# Fitting a helical minibinder to a DUF3795 domain

This site mixes two kinds of chemistry. Its aromatic side chains offer greasy surface to bury, but they lie among arginines, lysines and histidines, which are costly to strip of water without a polar partner. A binder has to accommodate both.

The target is a DUF3795 domain-containing protein: MRKHYTEELIAPCGMNCNICSGYLALKYKLKNTGIHIPYCKGCRPRDKQCAFLKKRCKRLQNKTVQFCYECPKYPCENLNHIDSRYRTFFQMSFLENLRDIKEYGMEKFLRKEEKKWGCPTCGGVLCCHNGLCFWCDRETLKTKRKLYRWENE

The starting binder has 91 residues in three helices: MSEIEKEARSAKEQAESATEEEDVEGIGYAIMYLAMMIRALKKGDREEVRFLFEDLEDIAEILREDEEKPSIRRLIEKLEILISMLREKLQ

The structures and binding effects here are a model's predictions, plausible but not measured. Each step mutates the parent, meaning the best binder so far.

## Step 1

Methionine 36 goes to tyrosine, arginine 39 to isoleucine and glutamate 61 to tyrosine. In helix 2, Met36 lies against the target's Arg85, Phe89, Phe90 and Trp150, while Arg39 touches Phe89 and Trp150 and pairs with Glu153. In helix 3, Glu61 touches target Lys55.

Together they are predicted to weaken binding greatly. The model cannot place the variant reliably, so there are no new contacts to explain the loss.

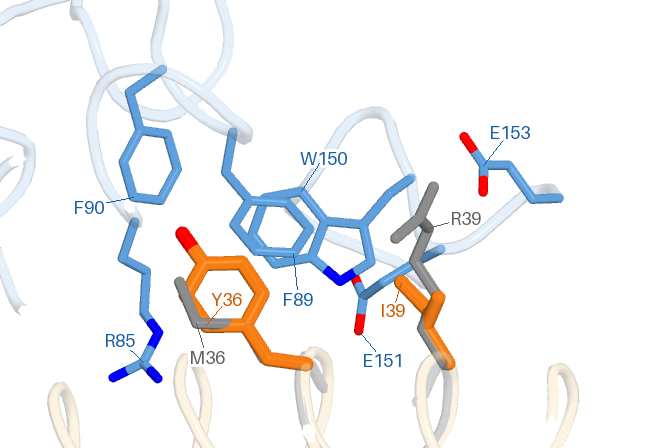
Methionine 36 to tyrosine and arginine 39 to isoleucine, overlaid on the parent's pose near target Phe89, Phe90 and Trp150, with old side chains gray, new ones orange and target residues blue. Here and below, any dashes link polar atoms that lie close in one sampled model; only those that persist from model to model count as bonds in the text.

## Step 2

Aspartate 23 becomes threonine, aspartate 55 glutamate and aspartate 58 proline. Asp23, in a loop, hydrogen-bonds to the backbone of target Tyr39. Binder Asp55 and Asp58 pair with target Arg85 and Arg56, respectively.

The predicted effect is strongly negative, and the binding mode is uncertain. Proline lacks the amide hydrogen a helix needs and may disrupt helix 3, though it is not tested alone.

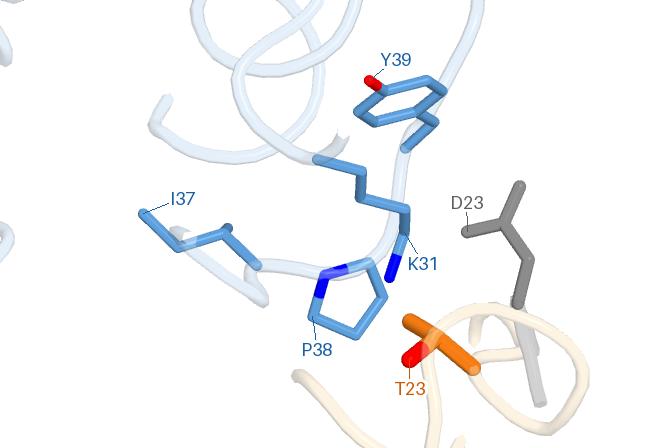
Aspartate 23 to threonine, overlaid on the parent's pose beside target Lys31 and Tyr39.

## Step 3

The mutations are glycine 28 to tyrosine, phenylalanine 51 to threonine and leucine 52 to glutamate. Gly28, in helix 2, grazes target Pro38. In helix 3, Phe51 rests on target His81 and Leu52 on Arg85.

Binding is predicted to weaken. Tyr28 hydrogen-bonds to the target's Ser21 and His129, and Glu52 pairs with Arg85, but Thr51 hardly reaches the target. The binder's Arg39 and Glu48 lose their salt bridges, so the new polar contacts may merely displace existing ones.

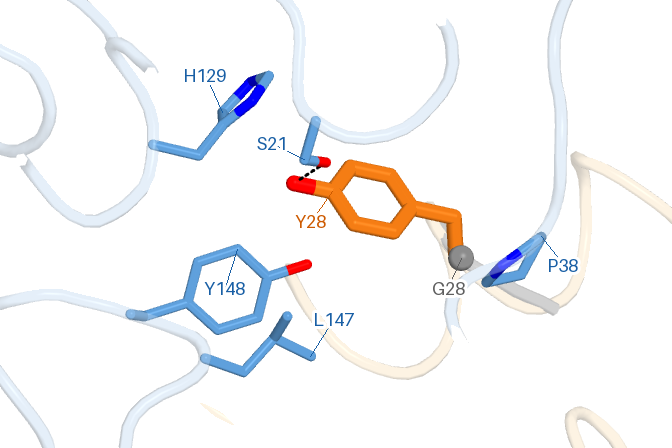
Glycine 28 to tyrosine among target Ser21, Pro38, His129 and Tyr148.

## Step 4

Here we change glutamate 25 to isoleucine and glutamate 48 to aspartate. Glu25, early in helix 2, touches target Cys40 and pairs with Arg46. Glu48, in helix 3, pairs with target Arg85.

This is predicted to strengthen binding, and the variant becomes the parent. Ile25 gives up the salt bridge but stays against Cys40, where a nonpolar group may be cheaper to bury. Asp48 still reaches Arg85.

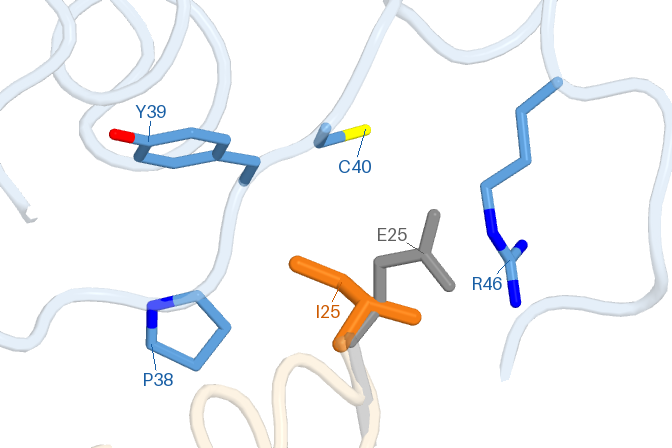
Glutamate 25 to isoleucine beside target Cys40 and Arg46.

## Step 5

Aspartate 23 goes to asparagine and methionine 36 to phenylalanine. In this parent, Asp23 pairs with target Lys31 and bonds to the Tyr39 backbone. Met36 meets the target's Arg85, Phe89, Phe90 and Trp150.

The pair is predicted to weaken binding sharply. The binder settles differently, and Asn23 finds no lasting partner. Phe36 keeps the old contacts except Trp150, while binder Lys12 parts from target Glu151. The loss may reflect this wider repositioning.

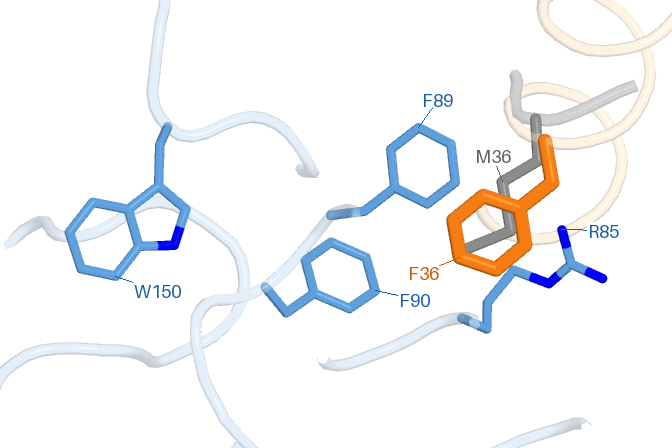
Methionine 36 to phenylalanine with target Arg85, Phe89, Phe90 and Trp150.

## Step 6

Lysine 12 and alanine 35 each become methionine, and glutamate 47 becomes serine. Lys12, in helix 1, pairs with target Glu151. Ala35, in helix 2, sits against target Tyr148, Trp150 and Glu151. Glu47, in helix 3, has no regular partner.

A large negative effect is predicted. Neither Met12 nor Ser47 engages the target, and Met35 retains only Tyr148. Binder Asp23 also loses its backbone hydrogen bond, suggesting a disturbance beyond the mutated sites.

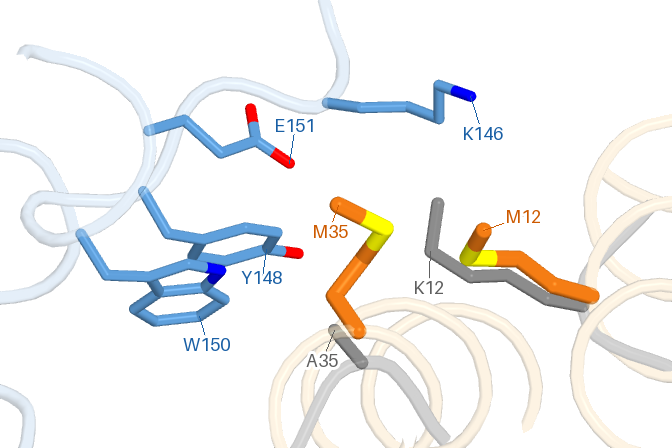
Alanine 35 to methionine and lysine 12 to methionine near target Tyr148, Trp150 and Glu151.

## Step 7

We change isoleucine 31 to methionine and glutamate 61 to lysine. Ile31, in helix 2, only brushes target Tyr148, and Glu61 touches target Lys55.

Predicted binding weakens greatly, although Met31 now leans on Tyr148. Lys61 stays beside Lys55, binder Arg39 approaches target Arg149, and binder Lys12 loses its salt bridge. Repulsion between positive charges is a plausible contributor.

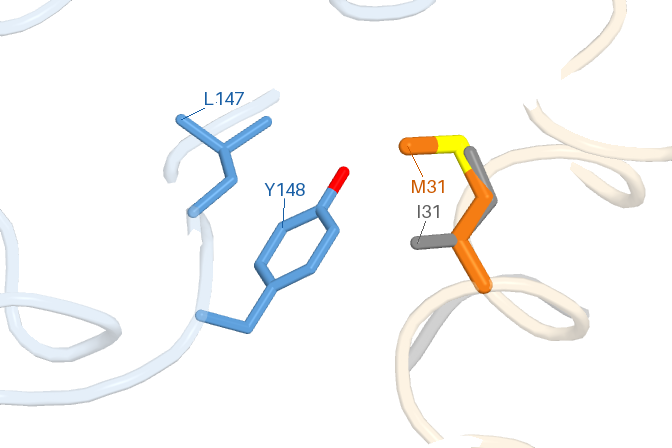
Isoleucine 31 to methionine beside target Leu147 and Tyr148.

## Step 8

Aspartate 48 returns to glutamate, and isoleucine 62 becomes valine. Asp48 pairs with target Arg85, and Ile62, in helix 3, touches target Gln49 and Ala51.

The predicted effect is neutral, and the parent stays. Glu48 keeps the salt bridge, while Val62 reaches only Ala51. Either acid seems to serve at 48, which tentatively points to Ile25 for the gain in step 4.

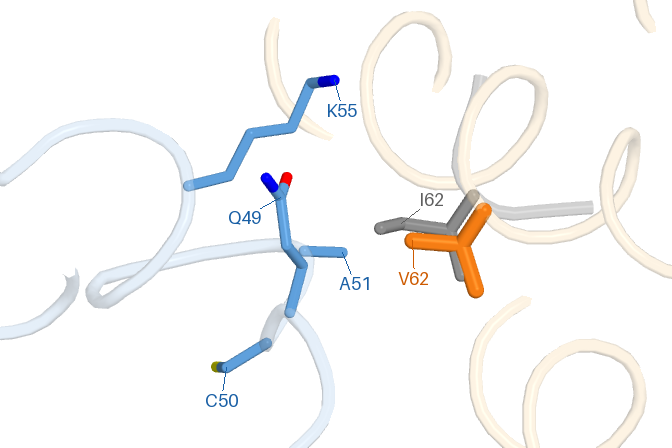
Isoleucine 62 to valine near target Gln49 and Ala51.

## Step 9

Lysine 12 goes to isoleucine and leucine 52 to alanine. Lys12 pairs with target Glu151, and Leu52 lies along target Arg85.

These mutations are predicted to weaken binding. Neither replacement holds a contact with the target. Losing a salt bridge and a nonpolar contact with nothing in return probably explains the result.

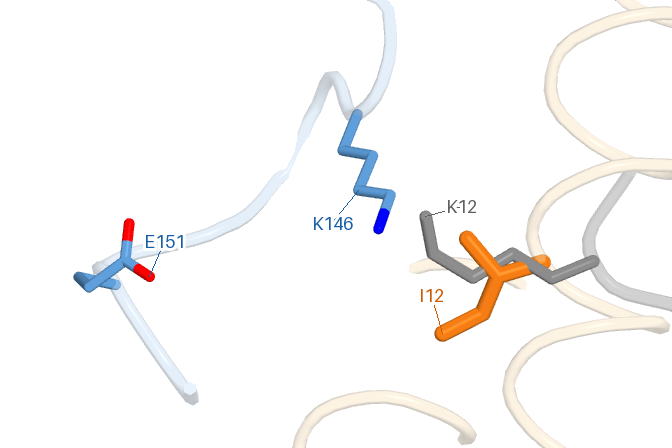
Lysine 12 to isoleucine near target Lys146 and Glu151.

## Step 10

In helix 2, methionine 32 becomes histidine and tyrosine 33 serine. Met32 nestles against the target's Phe90, His129 and Tyr148, and Tyr33 covers its Phe52 and Arg85.

The predicted effect is strongly negative. His32 loses Tyr148, Ser33 scarcely reaches either old partner, and binder Asp48 parts from Arg85. These more polar side chains probably cover the aromatic surface poorly.

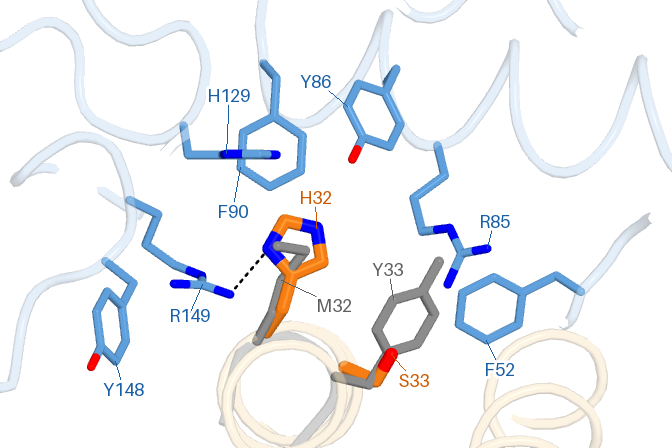
Methionine 32 to histidine and tyrosine 33 to serine with target Phe52, Arg85, Phe90, His129 and Tyr148.

## Step 11

The mutations are glutamate 20 to alanine, aspartate 23 to proline and methionine 32 to leucine. Glu20, in helix 1, touches target His36. Asp23 holds target Lys31 and the Tyr39 backbone, and Met32 meets target Phe90, His129 and Tyr148.

Binding is predicted to weaken severely, with no trustworthy placement of the binder. Proline cannot supply aspartate's polar contacts, but any of the three could be responsible.

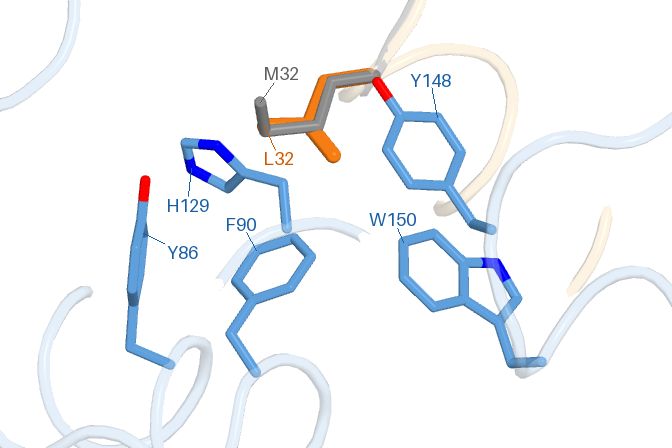
Methionine 32 to leucine, overlaid on the parent's pose among target Phe90, His129 and Tyr148.

## Step 12

Aspartate 23 becomes asparagine, alanine 35 methionine and phenylalanine 51 serine. Asp23 engages target Lys31 and Tyr39, Ala35 touches target Tyr148, Trp150 and Glu151, and Phe51 rests on target His81.

The predicted effect is positive, and all three carry forward. Asn23 keeps the bond to the Tyr39 backbone, Met35 reaches Phe89 and Arg149, and Ser51 hydrogen-bonds to Arg85. These may outweigh the loss of the binder's Lys12 salt bridge. Asn23 and Met35 fared badly in steps 5 and 6, so their value seems to depend on the accompanying mutations.

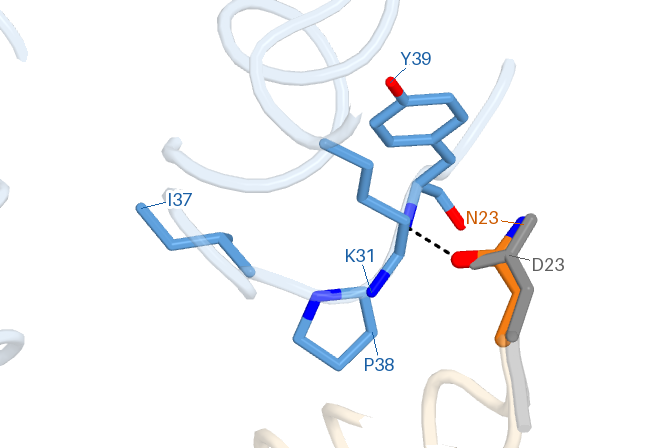
Aspartate 23 to asparagine beside target Lys31, Pro38 and Tyr39.

## Step 13

We change arginine 39 to histidine, aspartate 55 to alanine and glutamate 61 to aspartate. Arg39 touches target Phe89 and pairs with Glu153, but lies near Arg149. Asp55 bonds to target His81 and Arg85, and Glu61 touches target Lys55.

This set is predicted to weaken binding greatly, and its position on the target is unresolved. Losing Asp55 is a reasonable suspect, since alanine offers neither charge nor side-chain hydrogen bonds.

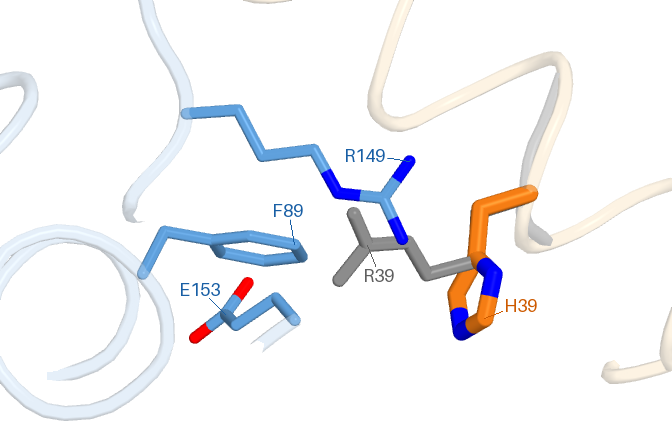
Arginine 39 to histidine, overlaid on the parent's pose near target Phe89, Arg149 and Glu153.

## Step 14

Asparagine 23 returns to aspartate, glutamate 47 goes to serine and isoleucine 62 to glutamate. Asn23 touches target Lys31 and bonds to the Tyr39 backbone, Glu47 has no regular partner, and Ile62 touches target Gln49, Cys50, Ala51 and Lys55.

The predicted effect is large and negative. The binder moves, with Asp23 now pairing with target Arg46 and Lys48. Glu62 keeps only Gln49 and Cys50, and Ser47 remains unengaged. The added charges may favor a poorer placement.

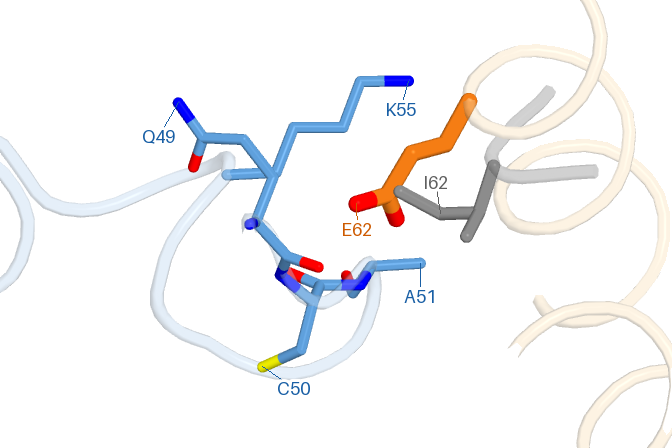
Isoleucine 62 to glutamate among target Gln49, Cys50, Ala51 and Lys55.

## Step 15

Threonine 19 becomes isoleucine and methionine 36 phenylalanine. Thr19, in helix 1, touches target His36 and Pro38, and its backbone bonds to target Lys31. Met36 meets target Phe89 and Phe90.

The pair is predicted to strengthen binding and joins the parent. Ile19 keeps His36 and Pro38 without the hydrogen bond, Phe36 adds Arg85, and binder Met35 gains Phe90. Fuller nonpolar packing is the likely benefit. Asn23 and Phe36, unfavorable together in step 5, now coexist in a different background.

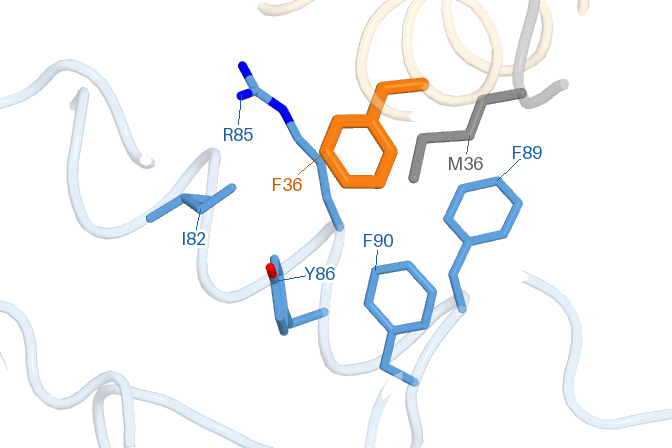
Methionine 36 to phenylalanine with target Arg85, Tyr86, Phe89 and Phe90.

## Step 16

Glycine 28 goes to serine, arginine 39 to histidine and glutamate 47 to serine. Gly28 grazes target Pro38 and Tyr148, Arg39 touches target Thr88 and Phe89, and Glu47 skims target His81.

Predicted binding strengthens, and all three are kept. Ser28 hydrogen-bonds to Tyr148, Ser47 bonds to Glu77 and His81, and His39 retains arginine's contacts. The new hydrogen bonds may explain the gain, since Ser47 had no partner in steps 6 and 14, but no mutation is isolated.

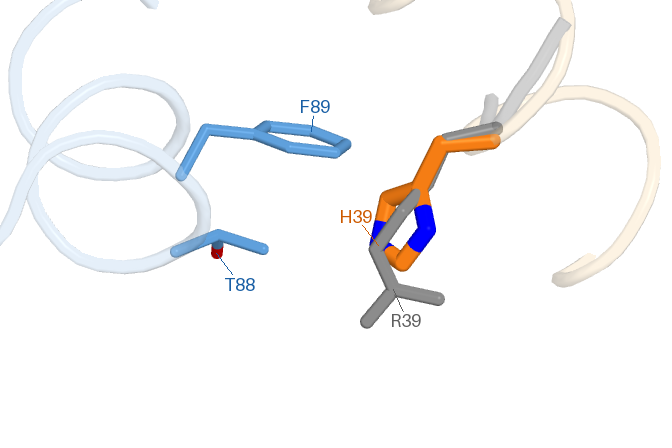
Arginine 39 to histidine beside target Thr88 and Phe89.

## What this target wants

The best design comes from step 16, has a confidently modelled interface and is predicted to bind far better than the start: MSEIEKEARSAKEQAESAIEEENVIGISYAIMYLMFMIHALKKGDRSDVRSLFEDLEDIAEILREDEEKPSIRRLIEKLEILISMLREKLQ

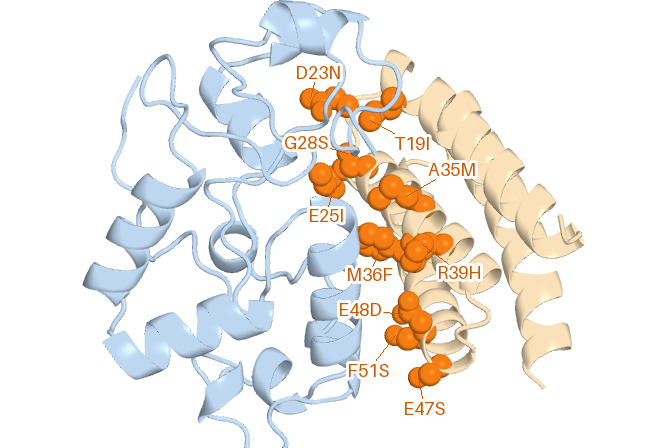
The final complex, with the target pale blue, the binder pale orange and side chains that differ from the start as orange spheres.

The predictions favor a nonpolar face on helix 2. The binder's Met32, Met35 and Phe36 surround target Phe90, with His39 against Phe89 and Tyr29 and Tyr33 on Phe52. Toward the edge, they favor binder isoleucines at 19 and 25, against the target's Pro38 and Cys40, a small hydroxyl at 28 for Tyr148, and a side chain at 23 that can bond to the Tyr39 backbone.

On helix 3, they favor acids at 48 and 55 for target Arg85, and serines at 47 and 51 bonding to His81 and Arg85. Nonpolar binder residues flank this network, with Leu52 along Arg85 and Ile59 and Ile62 on target Phe52.

The modelled losses argue against proline in the binder's contact loop or helix 3, polar replacements at 32 and 33, removing the acid at 55, and lysine at 61 beside target Lys55. Every step combines mutations, and several appear in both losing and winning variants, so each preference may depend on the surrounding sequence.